# Fitting an antibody to an antibiotic biosynthesis monooxygenase

The target is a protein from Marinifilaceae annotated as an antibiotic biosynthesis monooxygenase. Its site combines strands and helices rich in nonpolar side chains with a loop carrying both acidic and uncharged residues.

Target sequence: MKDLQDYPKGSLTVMAYFKAVSVYKKDVERITKILVEKVKKTEKGNLIYEASWSVNEPDCIVFHEVFENSQAFETHKETAHFKQWGIETEGMCQPGGNIFVIENDKLF

The binder is an antibody Fv, with each chain numbered sequentially rather than by an antibody scheme.

Starting design: VH: QVQLVQSGAEVQKPGASVKVSCKASGYTFTDYRINWVRQATGQGLEWMGWMNADNGKTGYAQKFQGRVTLTRNTSISTAYMELTSLRSEDTAVYYCATSYYNGYAYTGKLQYWGQGTLVTVSS VL: DIQLTQSPSSLSASVGDSVTITCRASQGIDIGLAWYQQRPGKVPEVLIYAASKLQSGVPSRFSGSGSGTDFTLTISSLQPEDVATYYCQKYNSDPLTFGQGTRLEIK

This is the structural model for those sequences.
Amino acid sequence: MKDLQDYPKGSLTVMAYFKAVSVYKKDVERITKILVEKVKKTEKGNLIYEASWSVNEPDCIVFHEVFENSQAFETHKETAHFKQWGIETEGMCQPGGNIFVIENDKLF
Amino acid sequence: QVQLVQSGAEVQKPGASVKVSCKASGYTFTDYRINWVRQATGQGLEWMGWMNADNGKTGYAQKFQGRVTLTRNTSISTAYMELTSLRSEDTAVYYCATSYYNGYAYTGKLQYWGQGTLVTVSS
Amino acid sequence: DIQLTQSPSSLSASVGDSVTITCRASQGIDIGLAWYQQRPGKVPEVLIYAASKLQSGVPSRFSGSGSGTDFTLTISSLQPEDVATYYCQKYNSDPLTFGQGTRLEIK
Repeated sequence: MKDLQDYPKGSLTVMAYFKAVSVYKKDVERITKILVEKVKKTEKGNLIYEASWSVNEPDCIVFHEVFENSQAFETHKETAHFKQWGIETEGMCQPGGNIFVIENDKLF
Repeated sequence: QVQLVQSGAEVQKPGASVKVSCKASGYTFTDYRINWVRQATGQGLEWMGWMNADNGKTGYAQKFQGRVTLTRNTSISTAYMELTSLRSEDTAVYYCATSYYNGYAYTGKLQYWGQGTLVTVSS
Repeated sequence: DIQLTQSPSSLSASVGDSVTITCRASQGIDIGLAWYQQRPGKVPEVLIYAASKLQSGVPSRFSGSGSGTDFTLTISSLQPEDVATYYCQKYNSDPLTFGQGTRLEIK
């Protein structure tokens, strides 16, 4: 996928993934779409917010997120719509899934 | 299996401070917020604030802002609530309670509760 | 801040009855609502979360419904051990406000 934006210096890249319980895959997708739409509409400090199903790991949803700085990411984590996503998806993801939140300084 | 064990009852005078501990076992301490909730005798539940066990970040109810400090020691899986400038209306049972939050997943409900700590403020 | 008002403040019912407790939020909270039971002399325990999801280990005679501002806890076929005070709590955002409580007694 082409990146159509030039990220500001000091931007923060976040990667997260977890594994859905198979019977809830459609529900996780629907609920996550609502989250993505609200982030894009309301979070000025968010530059990219994307979710994808992994082609290599069954039922693994992967988030690719870019924020203008660390404060924007902290604000995101406290939003009502992010908390709502957690409330609605509780019990729909396998326990002990790999959750990585990787913060990166942009090189180029 | 999950257990939150709080420190014993306290008696304090007006103007003093109290620090209540909450030791957790049976779960990954850093995956949770520790919330503090109080209940005066015969009264309802009053939320005081949360503390993220992983990084120590806090959020306080406006009523307690400036008087409450929530901290933790991750090496012994223990949370602390300190309340300063005590008044007689602070007499209550103080509970610690967990909500799941590991920096990405959040479920907000208060799933596990400590046994409560009676704090009595009297002259 | 969003206020939660429970109704009724107290009620008395017989074993086997079906009872309903309501919780009204002053602003929309979507499904970010939980119900707690506090039996006399005991700590609170979660019954229902996300407005309608039954906590593991809670009897199926407890159920929750609603979204937005109007929420309901229903206890079907009331049992003697259901004597308690019931609280709703919003957790969609800070503050994690509780309702004032509803005291249930068996007559």

Every structure and binding verdict here comes from computation, not from experiment. Each variant is built on the template, the best design so far, and compared with it. Residues marked VH or VL are the binder's, and all others are the target's.

## The charged rim and the VL contacts

What happens when VH R33Y and VH T107S are made together? The pair is predicted to destabilize the complex. In the template, VH Arg33 in CDR-H1 forms a salt bridge with Glu78, while VH Thr107 in CDR-H3 rests against Glu90. The variant cannot be placed reliably on the target. Tyrosine cannot keep a salt bridge, which may matter, but either change could be responsible.

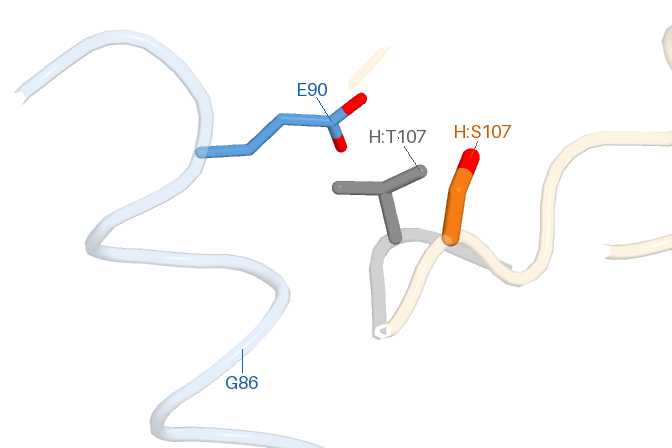
VH T107S beside Gly86 and Glu90, with the old side chain gray, the new one orange and target residues blue. Only one of the repeated predictions is pictured each time, with dashes for its possible hydrogen bonds; the discussion ignores those that don't recur across predictions.

How does VH R33G fare alone? Predicted affinity falls, and the binding mode becomes uncertain. Glycine removes a positive charge close to Lys83 but also gives up the bridge to Glu78. In this pose, the attraction seems to outweigh the repulsion.

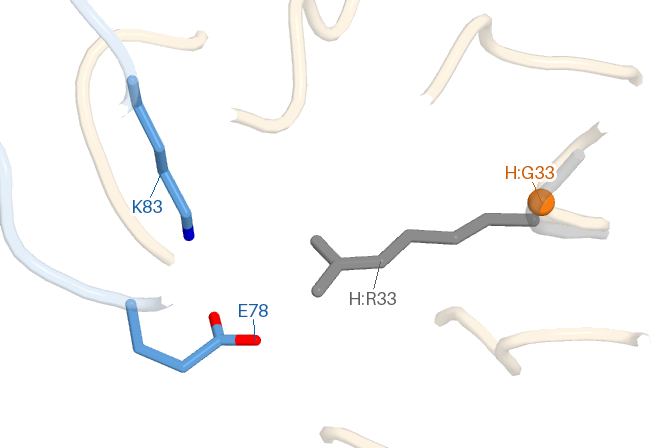
VH R33G, overlaid on the template's pose, with Glu78 and Lys83.

What does VL Y49D do? It is disfavored by the calculation. VL Tyr49, a framework residue, lies against Glu90. The variant finds no dependable position, plausibly because aspartate removes a broad ring and brings one negative charge toward another.

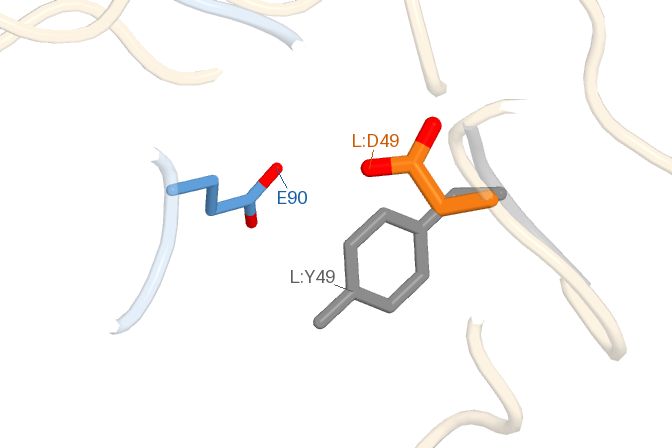
VL Y49D and Glu90, with the variant superposed on the template's pose.

What about VH R33Y with VL A50T and VL N92F? This variant is predicted to bind worse. VL Ala50 in CDR-L2 only grazes Ile87, and VL Asn92 in CDR-L3 brushes Ala80, Lys83 and Ile87. No clear arrangement shows whether larger side chains fit there, and the loss of VH Arg33 could be enough to explain the result.

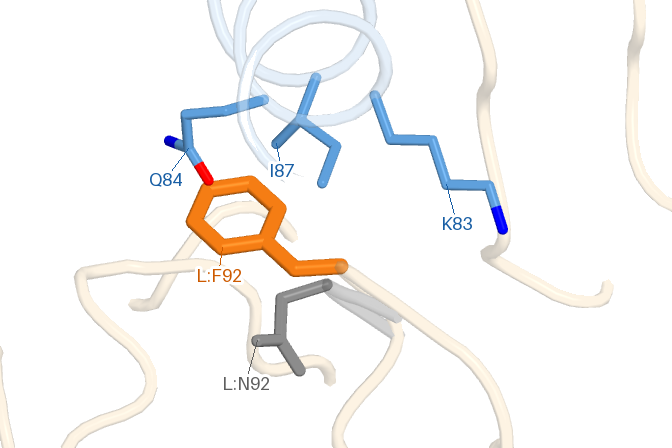
VL N92F near Lys83, Gln84 and Ile87, laid onto the template's pose.

How do VL I31L, VL Y49V and VL D94E work together? Predicted affinity drops. VL Ile31 in CDR-L1 sits against Ile87 and Glu88, VL Tyr49 meets Glu90, and VL Asp94 in CDR-L3 pairs with Lys83. Leucine and glutamate preserve chemistry but alter shape or reach, while valine removes a ring. With the docking unresolved, their effects cannot be separated.

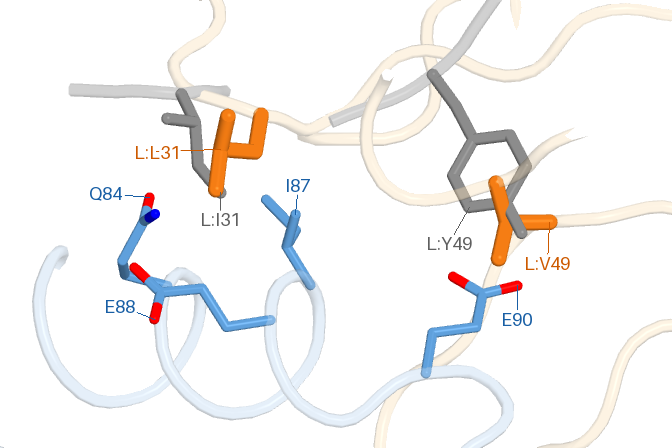
VL I31L and VL Y49V with Gln84, Ile87, Glu88 and Glu90.

What follows from VL Y91L? The calculation disfavors it. VL Tyr91 in CDR-L3 leans on Ile87, a seemingly natural partner for leucine, yet the variant settles into no convincing pose. Hydrophobicity alone appears insufficient, and tyrosine's flat ring or hydroxyl may be needed.

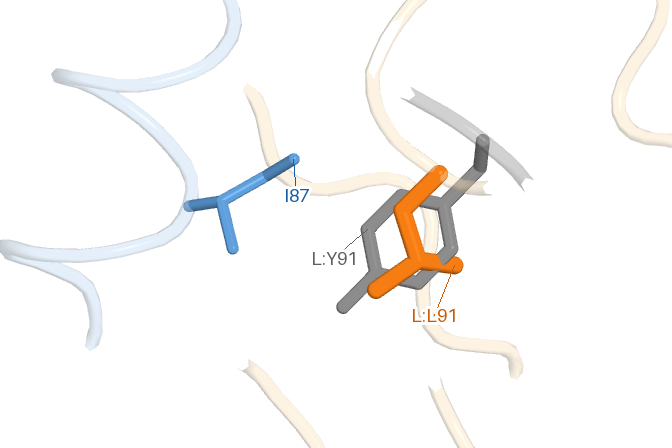
VL Y91L next to Ile87.

And VL I31Y with VL G32K? They are predicted to destabilize the complex. VL Ile31 already meets Ile87 and Glu88, and VL Gly32 just reaches Ile87. Adding bulk at both positions may crowd CDR-L1 against the helix, though the model is too uncertain to show this.

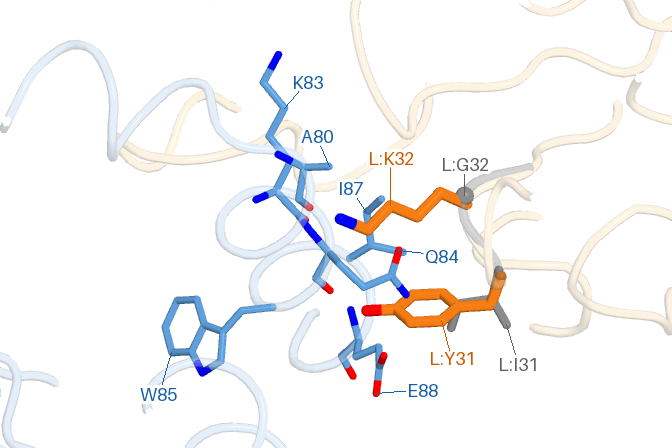
VL I31Y and VL G32K on the template's pose, near Lys83, Gln84, Ile87 and Glu88.

## CDR-H3 and its VL neighbours

What comes of VH A105L, VL I31P and VL Y49F? Predicted affinity rises, and this variant becomes the template. VH Ala105 in CDR-H3 has no lasting contact, whereas leucine reaches Phe18, Trp85 and Cys93, a nonpolar patch suited to its hydrocarbon side chain. VL Pro31 keeps the contacts with Ile87 and Glu88, and VL Phe49 keeps the one with Glu90.

The binder also shifts. VH Tyr100 and VH Asn102 gain hydrogen bonds to the Gly96 backbone, and VL Tyr91 comes against Glu90. Meanwhile, VH Tyr104 leaves Trp85, VL Asp30 leaves Gln84, and VH Lys109 loses its salt bridge with Glu90. The leucine is an appealing explanation, but the gain belongs to the changes as a group.

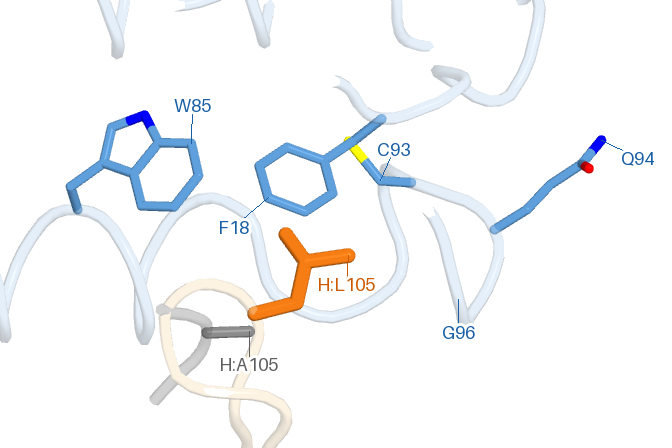
VH A105L among Phe18, Trp85, Cys93, Gln94 and Gly96.

How do VH R33Y and VH T107S fare on this template? They are predicted to bind far better, and both are carried forward. VH Arg33 no longer has a steady partner, so there is no salt bridge to sacrifice, and tyrosine gains no steady partner either. VH Ser107 keeps threonine's contact with Glu90 and adds a hydrogen bond, perhaps because its hydroxyl orients more freely without the methyl group. Neither change is isolated, but the same pair hurt the prediction earlier: a change's value depends on the design around it.

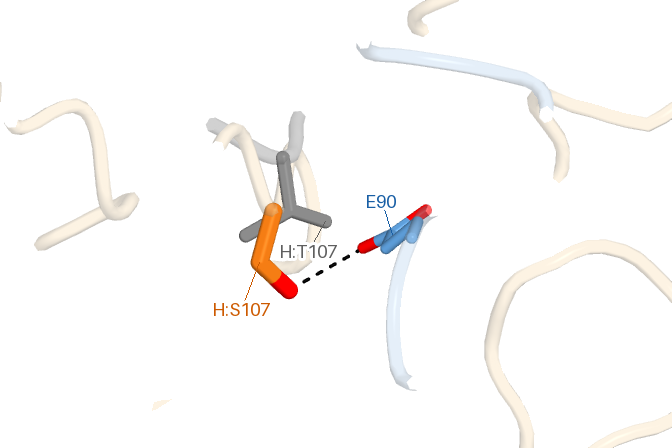
VH T107S beside Glu90.

What is the effect of VH Y106R, VL F49Y and VL Y91W? Predicted affinity falls sharply. VH Tyr106 covers Gly86 and Ile87, VL Phe49 covers Glu90 and Gly91, and VL Tyr91 now hydrogen-bonds to Glu90. Arginine puts charge on a nonpolar patch, and tryptophan lacks the bonding hydroxyl. Either could account for the loss of a well-defined complex, and the hydroxyl restored at VL 49 may also contribute.

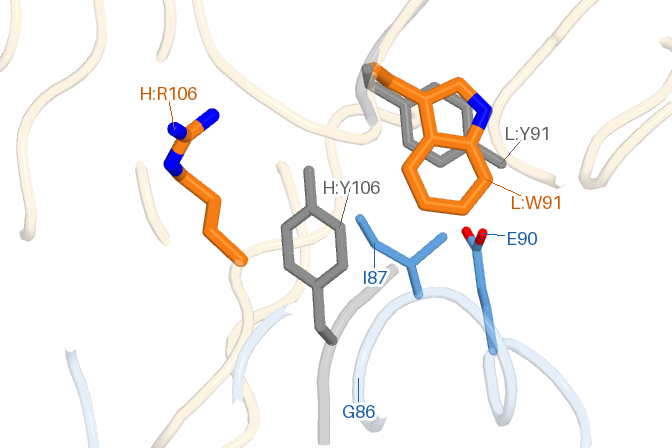
VH Y106R and VL Y91W, overlaid on the template's pose, with Gly86, Ile87 and Glu90.

What about VH K57R, VH Y100F and VH L105I? The calculation strongly disfavors them and yields no trustworthy pose. VH Lys57 in CDR-H2, initially paired with Glu74, has no steady contact by now. VH Tyr100 lies on Pro95 and bonds to the Gly96 backbone, while VH Leu105 meets Phe18, Trp85 and Cys93. Losing a hydroxyl or moving a branch closer to the backbone could spoil a close fit, however conservative each change looks.

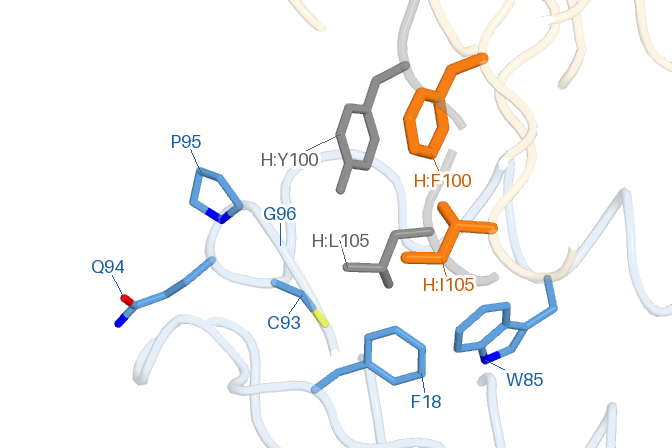
VH L105I and VH Y100F with Phe18, Trp85, Cys93, Pro95 and Gly96.

## Around Ile87 and Glu90

What does VL D30K do? It is predicted to stabilize the complex and joins the template. VL Asp30 in CDR-L1 has no steady partner, lysine only skims Ile87, and VL Pro31 loses its contact with that residue. These contacts do not explain the gain. The aspartate sits near Glu88 in the starting design, so reversing its charge may suit this acidic stretch.

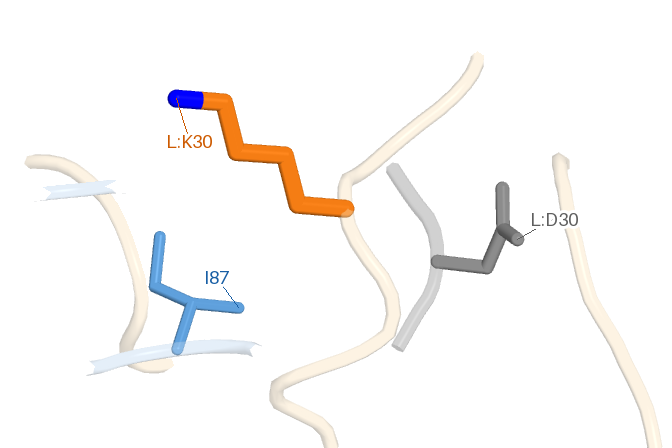
VL D30K near Ile87.

How do VH S107K and VL A50R compare? They are predicted to bind much worse. VH Ser107 hydrogen-bonds to Glu90, and VL Ala50 lightly touches it. Positive charges might seem ideal beside a glutamate, but no stable placement emerges. One or both long side chains may be too large for space that small residues occupy.

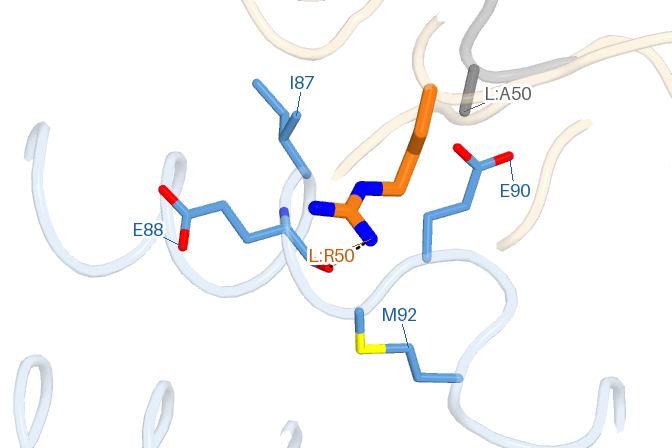
VL A50R with Ile87, Glu88, Glu90 and Met92.

What happens with VH D31N and VL L96Y? Predicted affinity is about the same, and the template is kept. VH Asp31 in CDR-H1 brushes Gly96, while asparagine has no steady contact. Neither residue at VL 96 in CDR-L3 engages the target. Elsewhere, VH Tyr106 loses touch with Ile87 and VL Lys53 loses its hydrogen bond to the Glu90 backbone, with little apparent net cost.

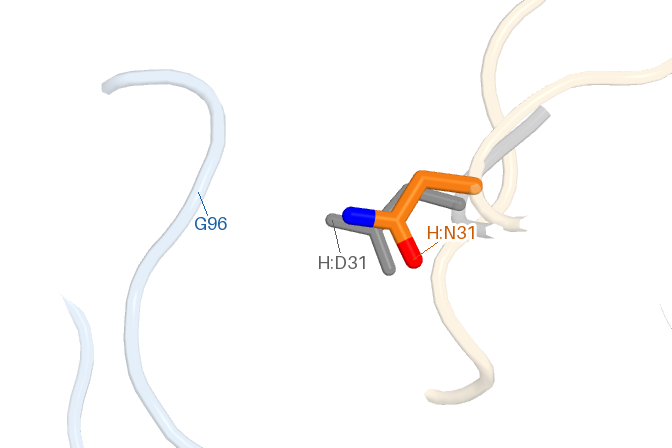
VH D31N beside Gly96.

And VH Y101V with VL Y91K? The pair is predicted to destabilize the complex severely, leaving its geometry in doubt. VH Tyr101 only grazes Phe82, although it could help shape CDR-H3. VL Tyr91 offers Glu90 both a ring and a hydrogen bond, which a flexible lysine may fail to replace. That reading fits the earlier leucine result, but the changes are not tested apart.

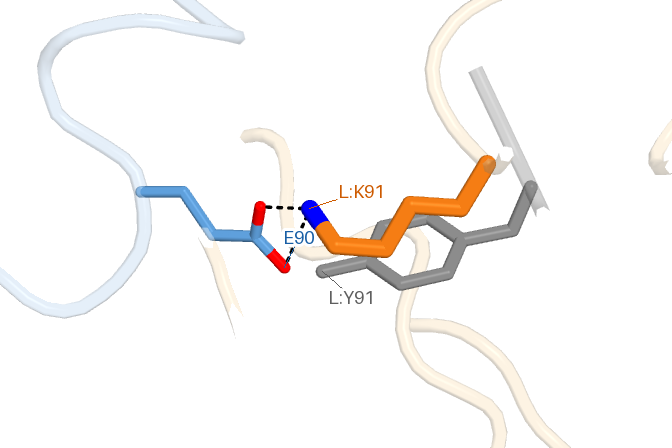
VL Y91K next to Glu90.

## The aromatic pocket and its edge

What does VH L105Y bring? Predicted affinity falls steeply, with no credible pose. Leucine nestles against Phe18, Trp85 and Cys93, where tyrosine is probably too long and rigid and may bury its hydroxyl without a partner. Since alanine makes no steady contact here, the patch seems to suit a medium-sized nonpolar residue.

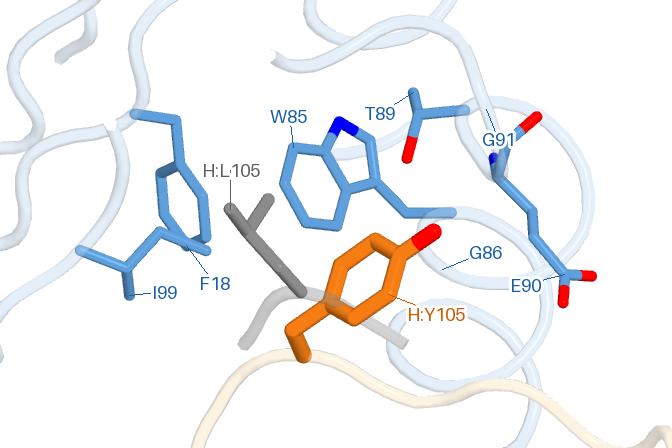
VH L105Y with Phe18, Trp85, Gly86, Thr89, Glu90 and Ile99.

How do VH G103D, VH Y104M and VL F49Y fare? They are heavily disfavored by the calculation. VH Gly103 lightly touches Lys77 and Phe82. VH Tyr104 fills a pocket of Ala16, Phe18, Glu65, Phe73, Phe82 and Ile99 and hydrogen-bonds to Glu65. Methionine offers neither ring nor hydroxyl, aspartate may strain the loop, and VL 49 gains a hydroxyl beside Glu90 and Gly91. The pose is too uncertain to apportion blame.

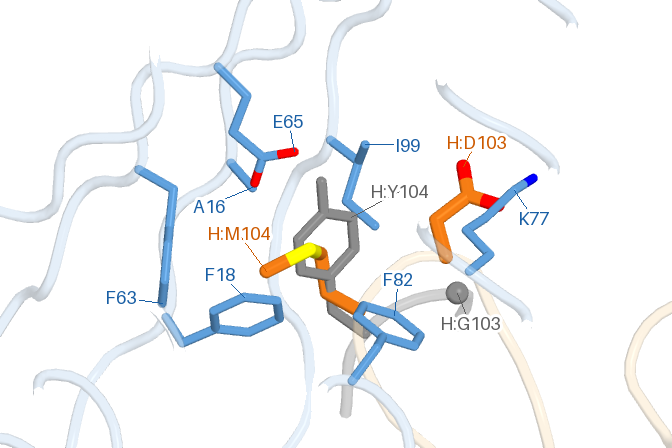
VH Y104M and VH G103D with Ala16, Phe18, Glu65, Lys77, Phe82 and Ile99.

What does VL F49R do? It is predicted to bind far worse and cannot be docked with confidence. VL Phe49 lies against Glu90 and Gly91. Since aspartate also hurts the prediction here, on an earlier template, this spot seems to prefer an uncharged ring to either charge.

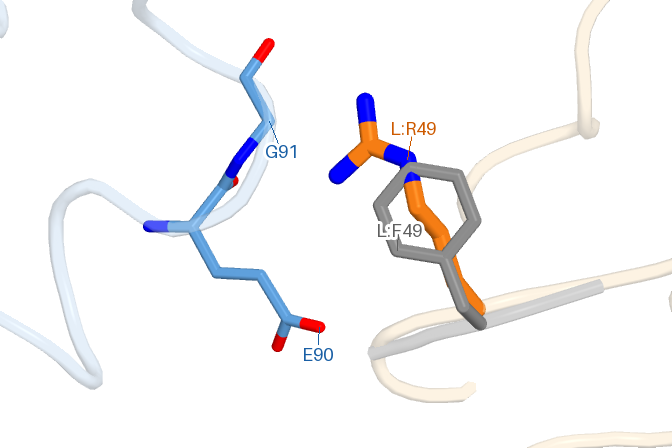
VL F49R, superposed on the template's pose, with Glu90 and Gly91.

## What this target wants

The best design carries VH R33Y, A105L and T107S with VL D30K, I31P and Y49F. It is predicted to bind far better than the start, with a confidently modelled interface.

Final design: VH: QVQLVQSGAEVQKPGASVKVSCKASGYTFTDYYINWVRQATGQGLEWMGWMNADNGKTGYAQKFQGRVTLTRNTSISTAYMELTSLRSEDTAVYYCATSYYNGYLYSGKLQYWGQGTLVTVSS VL: DIQLTQSPSSLSASVGDSVTITCRASQGIKPGLAWYQQRPGKVPEVLIFAASKLQSGVPSRFSGSGSGTDFTLTISSLQPEDVATYYCQKYNSDPLTFGQGTRLEIK

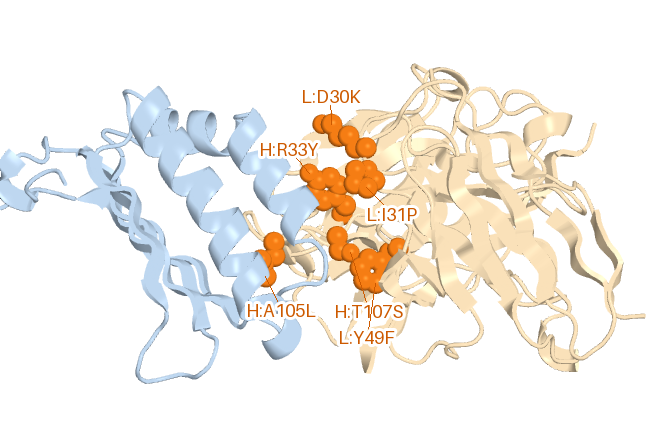
The whole final complex, with the target pale blue, the binder pale orange and side chains that differ from the start as orange spheres.

The predictions favor an interface carried by CDR-H3. VH Tyr104 supplies a ring for the aromatic pocket and a hydroxyl for Glu65, while VH Leu105 fits Phe18, Trp85 and Cys93. VH Tyr100 and VH Asn102 hydrogen-bond to the Gly96 backbone, and VH Tyr106 and VL Asn92 cover Ile87.

Around Glu90, they favor neutral hydrogen-bond donors: a small hydroxyl residue at VH 107, the backbone of VH Gly108 and tyrosine at VL 91. VL Phe49 adds a nonpolar ring, and VL Lys53 bonds to the Glu90 backbone. Farther out, lysine is favored over aspartate at VL 30.

The calculations argue against charge at VL 49, leucine at VL 91 and a ring as large as tyrosine's at VH 105. With less certainty, because the changes come in groups, they also discourage crowding Glu90 with long basic side chains and replacing the CDR-H3 tyrosines.